Student: How does a nanobody grip a helical surface where greasy side chains lie among charged and polar ones? The target is a four helix bundle protein from a Halobacteriovoraceae bacterium.

Target sequence: MSKKFRTLDLSIEQYQAIKKLKLKGEIRSQIERAALSVCLNLQEGNAKLTQKERRRFFNIAYASQCEVQLVLKLENIADLEELANSVGGHCYRLQHRTQGH

Starting nanobody: EVQLVESGGGLVQPGGSLRLSCAASDYTFSRLAFGWYRQAPGKGREFVAAIFASRTTLYADSVKGRFTISRDNSKNTVYLQMNSLRAEDTAVYYCAAYGPGERMTEYWGQGTQVTVSS

Predicted complex (target, then binder):
Amino acid sequence: MSKKFRTLDLSIEQYQAIKKLKLKGEIRSQIERAALSVCLNLQEGNAKLTQKERRRFFNIAYASQCEVQLVLKLENIADLEELANSVGGHCYRLQHRTQGH
Amino acid sequence: EVQLVESGGGLVQPGGSLRLSCAASDYTFSRLAFGWYRQAPGKGREFVAAIFASRTTLYADSVKGRFTISRDNSKNTVYLQMNSLRAEDTAVYYCAAYGPGERMTEYWGQGTQVTVSS
């Protein structure tokens, strides 16, 4: 089995939940794109060999996660706040602790 | 820690314009997302506009076409240009920032009063 990546699993759960929201137009497009970007950049960062390259992708994942959380807050979507906070905290720690301490 | 200071509020006649400014004190300004909110007396806080680090913007339906949010990363300042003002735009306007931390952090200014009155 590939090593379990809990942050990626949570981000996928978040993405799937976001796709079920009844959002429309520009805001729907933006949050879905941002949520997918979290997943893709977590996967990319996890695959890198150097800490510098890992940090680069984890930084992008975290920035995308901040956009997701802001849109959830703007739309008052409380049901996903706990999951989004968990993904956000994991992304934050990944970009700060990629040196393996 | 981000400190936010709003300015530019005041008294204006219906149909007039104001530009609000929100000065931020943090060197990470370019990585933050910002929002403007407003609160009229006796009412809840209402979203007005947001601008992300990507510069994508979002507007409440009630202000779309009349208000424009923008950011100047060189001056660490976010603006809200308010045109075609109406009496129902009367409120205290708050700047908010959202940024890095173990949890998404929220920072709020103290607010600036906008009054639209004949």

Tutor: It has to cover the greasy patches while giving the polar groups partners. Every structure and outcome we discuss is computed, not measured. Edits always refer to the binder, numbered sequentially rather than by an antibody scheme.

Student: Take p.Tyr27Arg with p.Phe52Tyr. Tyr27 in CDR1 has no steady contact, while Phe52 in CDR2 rests on target Gln30, Glu67 and Leu70.

Tutor: This design comes out far ahead in the prediction and becomes the running best. Tyr52 keeps its ring against Glu67 and Leu70 and hydrogen-bonds to Gln30, plausibly suiting this mixed patch. Arg27 makes no steady contact, but an indirect contribution remains possible.

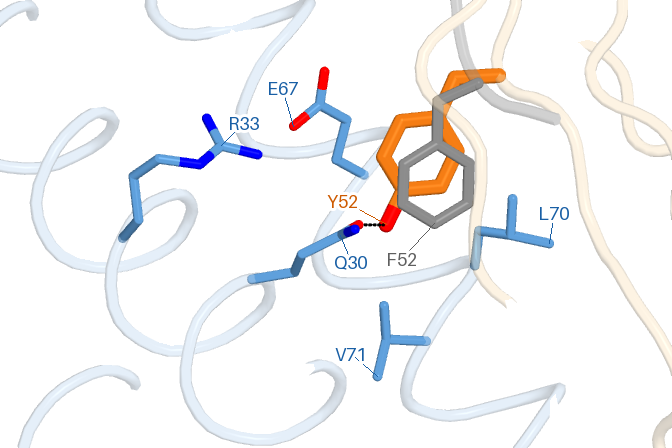
Binder p.Phe52Tyr near target Gln30, Glu67 and Leu70, with the old side chain gray, the new one orange and target residues blue. The close-ups each come from a single predicted structure, whose polar contacts are dashed; the description keeps to bonds found in a majority of the models.

Student: What about p.Arg103Ser and p.Glu106Asp in CDR3? Arg103 touches target Asn85, and Glu106 forms a salt bridge with target Lys73.

Tutor: The pair ranks far lower, with no reliable binding arrangement predicted. Both side chains shorten, so they may fall short of their partners.

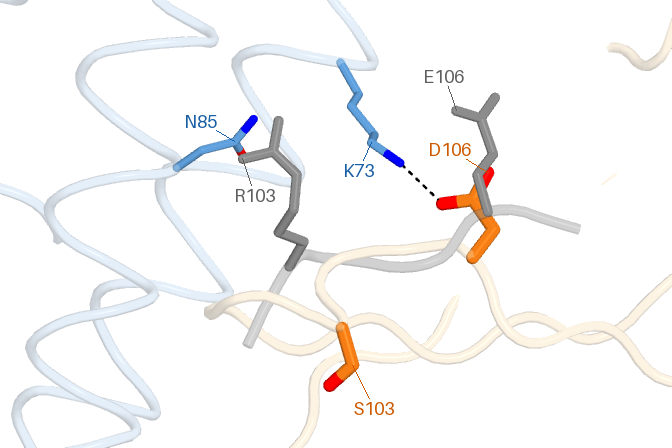
Edits p.Arg103Ser and p.Glu106Asp near target Asn85 and Lys73.

Student: And p.Tyr98Val with p.Glu102Asp, also in CDR3? Tyr98 lies against target Leu70 and Lys73; Glu102 pairs with target Arg93.

Tutor: That is computed to be strongly unfavorable, and the binder's placement becomes uncertain. Aspartate keeps the charge, whereas valine removes a broad ring, perhaps the greater loss.

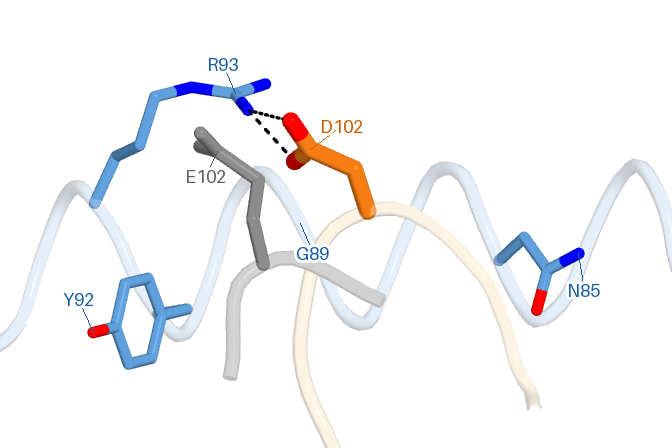
Edit p.Glu102Asp near target Tyr92 and Arg93.

Student: Consider p.Tyr52Ile and p.Leu58His in CDR2. Tyr52 has that bond to target Gln30, and Leu58 contacts target Glu26, Ile27 and Gln30.

Tutor: They rank much worse, without a dependable model of the complex. Isoleucine offers neither ring nor hydroxyl, though histidine could share the blame.

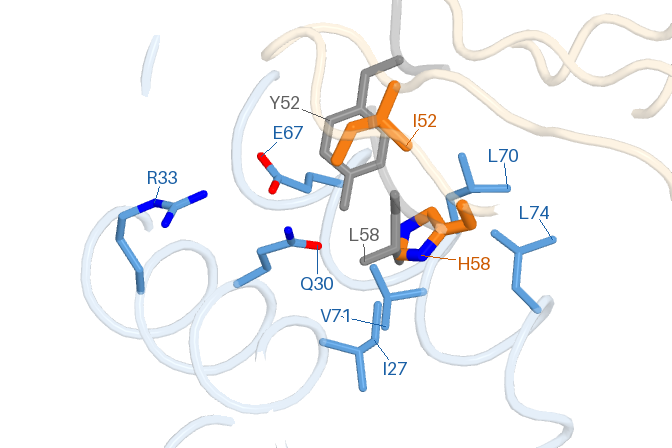
Edits p.Tyr52Ile and p.Leu58His near target Ile27, Gln30 and Leu70.

Student: How about p.Ala33Leu with p.Tyr98Asp? Ala33 in CDR1 grazes target Leu70, which Tyr98 also covers.

Tutor: The design falls far behind in the prediction and finds no clear orientation. Leucine may crowd the spot, and burying aspartate against a hydrocarbon side chain is usually costly.

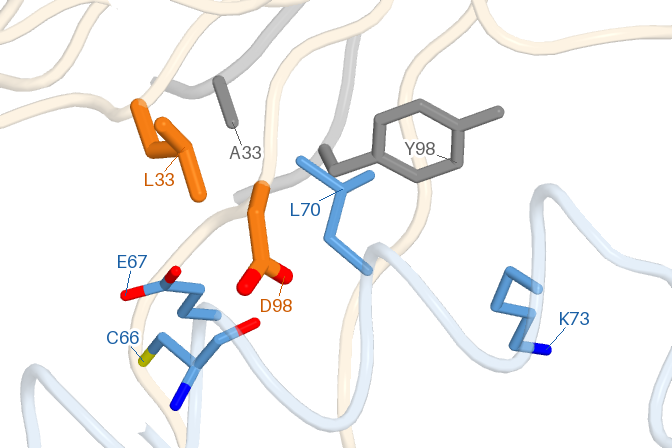
Edits p.Ala33Leu and p.Tyr98Asp near target Leu70 and Lys73.

Student: Suppose we combine p.Tyr98His and p.Met104Gln. Tyr98 meets target Leu70 and Lys73, and Met104 in CDR3 meets target Gln69 and Lys73.

Tutor: The ranking is much lower, and the docking is unresolved. Both replacements are more polar, so they may cover Leu70 and the carbon stem of Lys73 poorly.

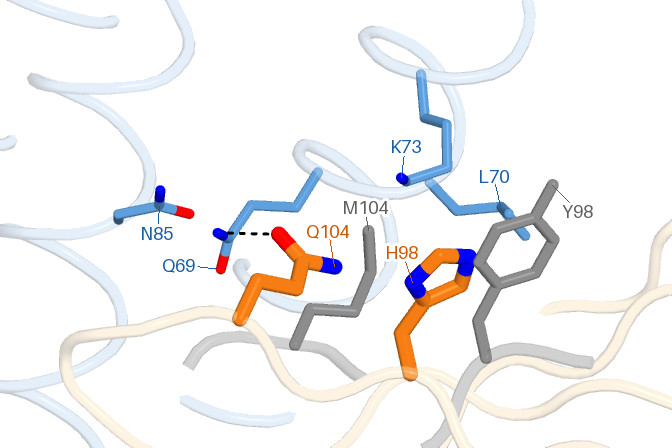
Edits p.Tyr98His and p.Met104Gln near target Gln69, Leu70 and Lys73.

Student: What of p.Ser54Phe with p.Tyr98Phe? Ser54 in CDR2 brushes target Glu67, and Tyr98 sits on target Leu70 and Lys73.

Tutor: This ranks far worse, with no trustworthy placement. A bulky ring beside Glu67 may fit badly, or the Tyr98 hydroxyl may matter; the pair cannot tell us which.

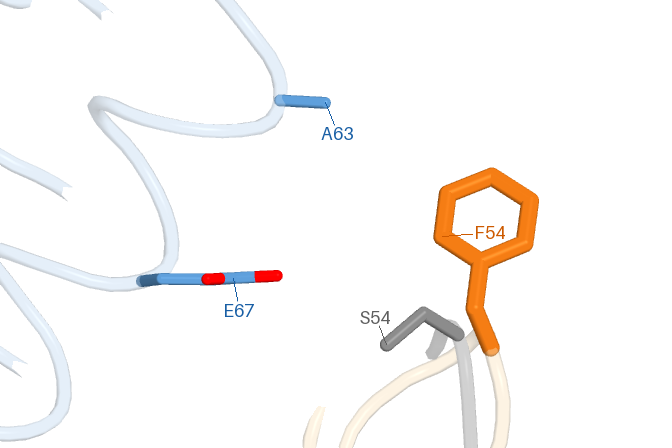
Edit p.Ser54Phe, overlaid on the running best's pose, near target Ala63 and Glu67.

Student: Now p.Pro100Arg with p.Glu102Asp. Pro100 in CDR3 leans on target Tyr62, and Glu102 bridges to target Arg93.

Tutor: It comes out behind in the prediction. Arg100 contacts Tyr62 and target Cys66, while Asp102 keeps the salt bridge and touches target Tyr92. These contacts don't explain the decline. They do show that aspartate can reach, casting more suspicion on the earlier Val98.

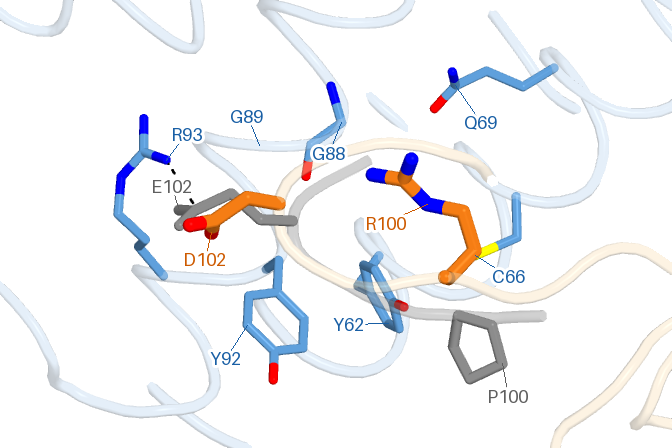
Edits p.Pro100Arg and p.Glu102Asp near target Tyr62, Cys66, Tyr92 and Arg93.

Student: And p.Thr56Ile with p.Gly101Pro? Thr56 in CDR2 lightly touches target Gln30; the backbone of Gly101 in CDR3 hydrogen-bonds to target Tyr62.

Tutor: Together they are computed to be very unfavorable, leaving the binding mode unclear. Proline restricts the backbone, so the loop may lose a shape that glycine allows.

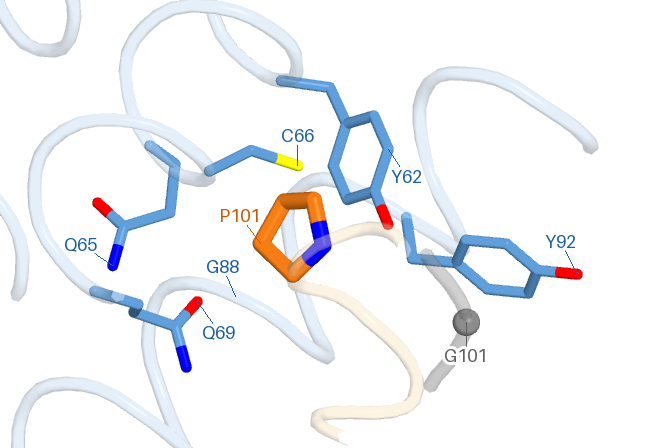
Edit p.Gly101Pro, overlaid on the running best's pose, near target Tyr62 and Tyr92.

Student: Take p.Tyr52Ile with p.Gly101Ala, at the residues bonded to target Gln30 and Tyr62, respectively.

Tutor: This design ranks far lower, with no convincing fit. Even a methyl group might disturb the loop, but losing the ring at 52 could suffice.

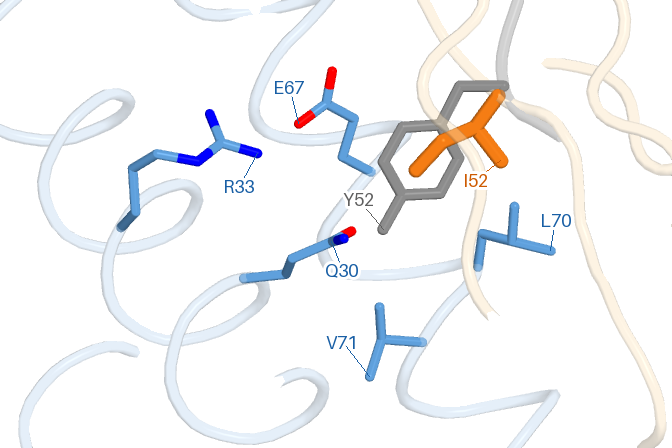
Edit p.Tyr52Ile, overlaid on the running best's pose, near target Gln30, Glu67 and Leu70.

Student: What happens with p.Ala33Val and p.Arg103Ile? Ala33 just reaches target Leu70, and Arg103 rests on target Asn85.

Tutor: They land far behind in the prediction, and no arrangement is credible. Branched side chains may be awkward here, and isoleucine gives up arginine's reach and charge.

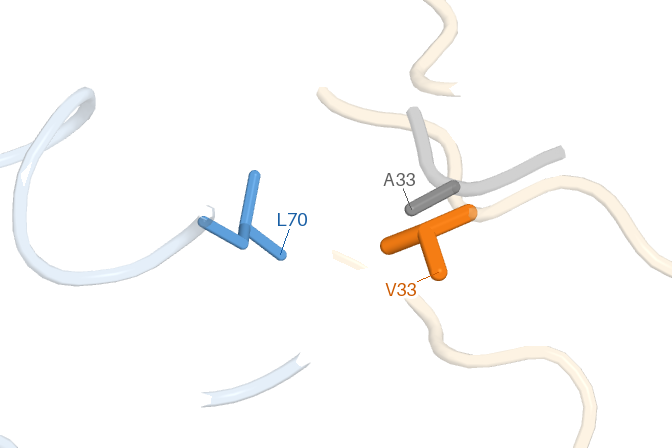
Edit p.Ala33Val near target Leu70.

Student: How about p.Tyr52His with p.Gly101Lys? Tyr52 spans target Gln30, Glu67 and Leu70, and Gly101 bonds to target Tyr62.

Tutor: The result ranks much worse, its geometry uncertain. Histidine may cover Leu70 less well, and lysine sacrifices glycine's flexibility.

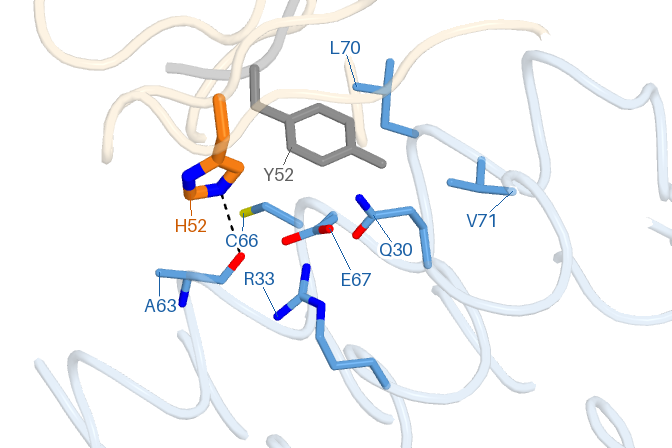
Edit p.Tyr52His near target Gln30, Glu67 and Leu70.

Student: Consider p.Leu58Lys with p.Pro100Leu. Leu58 lies by target Glu26, Ile27 and Gln30, and Pro100 by target Tyr62.

Tutor: This ranks far higher and becomes the running best. The binder shifts: Lys58 lies along target Leu74 and forms a salt bridge with target Glu75. Leu100 contacts target Tyr62, Gln65 and Cys66, with a backbone hydrogen bond to Tyr62. Binder Arg31 gains contacts too, although Tyr52 loses its hydrogen bond and binder Tyr37 and Ala50 ease off Leu74. The charge pair and broader packing probably outweigh those losses, but neither edit is isolated.

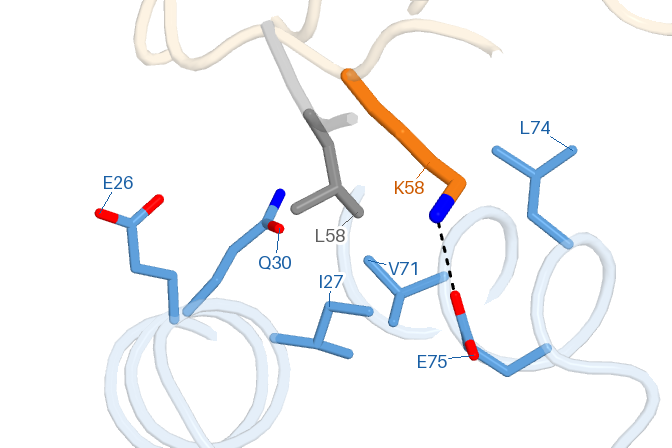
Edit p.Leu58Lys near target Ile27, Leu74 and Glu75.

Student: And p.Ala50Ile with p.Arg103Phe? Ala50 in CDR2 skims target Leu70 and Leu74, and Arg103 now pairs with target Glu81.

Tutor: That is computed to be unfavorable. Ile50 presses on Leu70, but Phe103 loses the salt bridge and only grazes target Asn85. Binder Phe47 and Lys58 lose their packing on Leu74, and Tyr98 on target Lys73, suggesting that added bulk unsettles the fit.

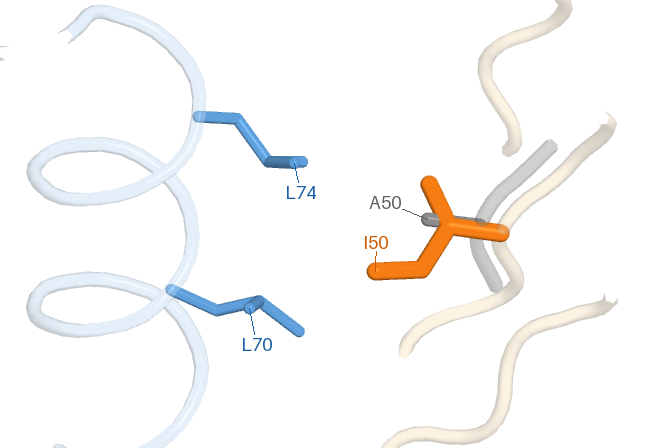
Edit p.Ala50Ile near target Leu70 and Leu74.

Student: What about p.Arg31Tyr with p.Gly99Lys? Arg31 in CDR1 contacts target Asn59 and Tyr62 and hydrogen-bonds to target Gln95. Gly99 in CDR3 brushes Tyr62.

Tutor: The design ranks better and is the new running best. Tyr31 hydrogen-bonds to Asn59 and lies against it, Tyr62 and target Ala63. Binder Tyr52 regains contact with target Gln30, while Gly101 loses a backbone bond to target Gly89. Lys99 hardly touches Tyr62, so the ring at 31 is the likelier, though unproven, contributor.

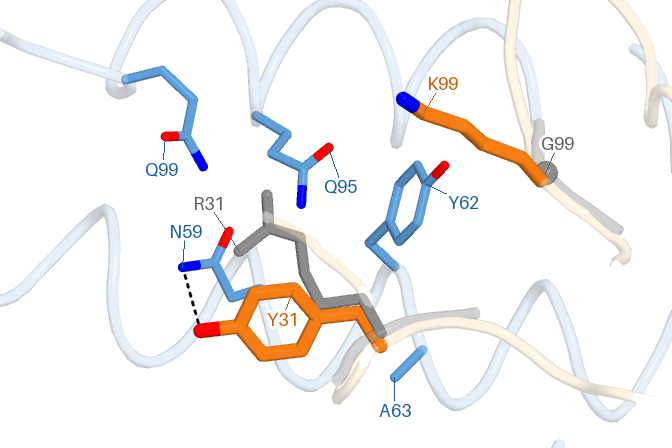
Edits p.Arg31Tyr and p.Gly99Lys near target Asn59, Tyr62 and Ala63.

Student: Suppose we add p.Tyr31Phe and p.Leu32Ile. Tyr31 bonds to target Asn59, and neighboring Leu32 is in slight contact with target Tyr62.

Tutor: They come out far behind in the prediction, with no secure placement. Phenylalanine cannot make the hydroxyl's bond, but isoleucine's branching could instead distort CDR1.

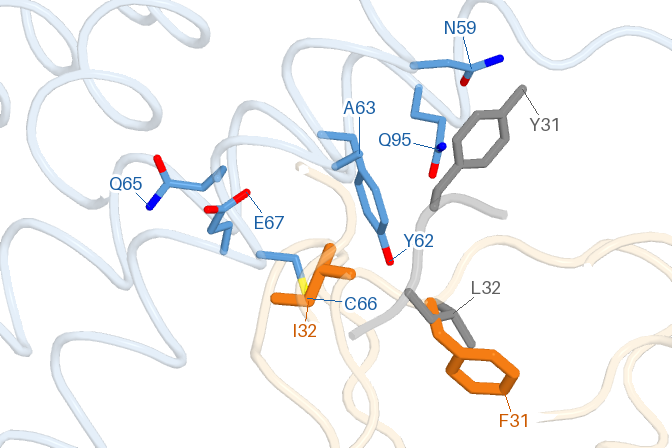
Edits p.Tyr31Phe and p.Leu32Ile, overlaid on the running best's pose, near target Asn59 and Tyr62.

Student: And p.Tyr31Ile with p.Tyr52Phe? Tyr31 contacts target Asn59, Tyr62 and Ala63; Tyr52 contacts target Gln30, Glu67, Leu70 and Val71.

Tutor: It ranks about level, so the running best stays. Ile31 touches Asn59, Tyr62 and target Gln95, and Phe52 keeps all but Gln30. Binder Leu32 settles against Tyr62, and Gly101 recovers its bond to target Gly89, perhaps compensating. Neither hydroxyl seems essential in this setting.

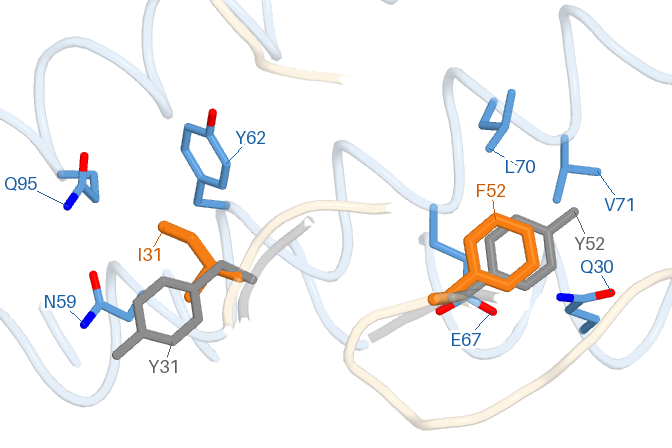
Edits p.Tyr31Ile and p.Tyr52Phe near target Asn59, Tyr62, Glu67 and Leu70.

Student: What of p.Ala33Phe with p.Glu102His? Ala33 skims target Cys66 and Leu70, and Glu102 pairs with target Arg93.

Tutor: This ranks far lower, without a reliable complex. Phenylalanine may be too large, and histidine removes the negative charge facing Arg93.

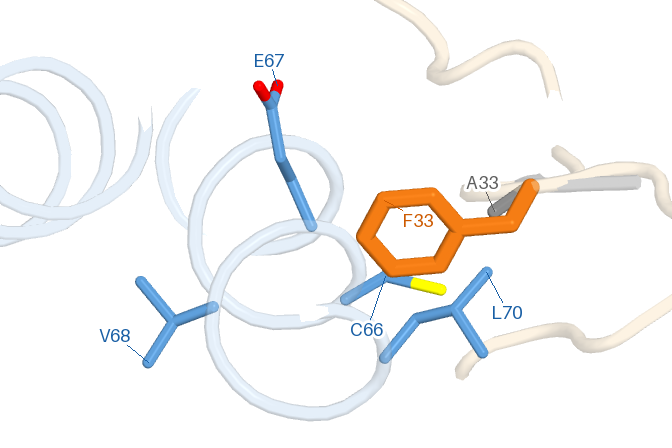
Edit p.Ala33Phe, overlaid on the running best's pose, near target Cys66 and Leu70.

Student: Which design is best overall?

Tutor: The one carrying p.Tyr27Arg, p.Arg31Tyr, p.Phe52Tyr, p.Leu58Lys, p.Gly99Lys and p.Pro100Leu. It ranks far above the start, and its interface is predicted with confidence.

Its sequence: EVQLVESGGGLVQPGGSLRLSCAASDRTFSYLAFGWYRQAPGKGREFVAAIYASRTTKYADSVKGRFTISRDNSKNTVYLQMNSLRAEDTAVYYCAAYKLGERMTEYWGQGTQVTVSS

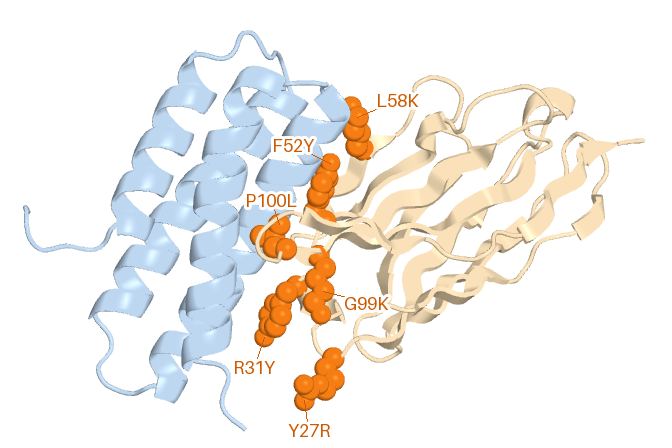
The whole final complex, target pale blue and binder pale orange, with side chains that differ from the start as orange spheres.

Student: So what does this target want from a binder?

Tutor: The predictions favor hydrophobic cover flanked by matched charges. Binder Tyr98, Met104 and a six-membered ring at 52 cover target Leu70, while framework Phe47 covers target Leu74. Around target Tyr62, they favor leucine at binder position 100 and tyrosine at 31, where isoleucine also appears workable. Binder Lys58, Glu102 and Glu106 pair with target Glu75, Arg93 and Lys73, respectively, and binder Ser54 hydrogen-bonds to target Glu67.

They argue against enlarging binder Ala33, Ala50 or Ser54, replacing Tyr98, Gly101 or Arg103, and removing the acid at 102. Because the edits come in pairs, each single-position preference remains an inference.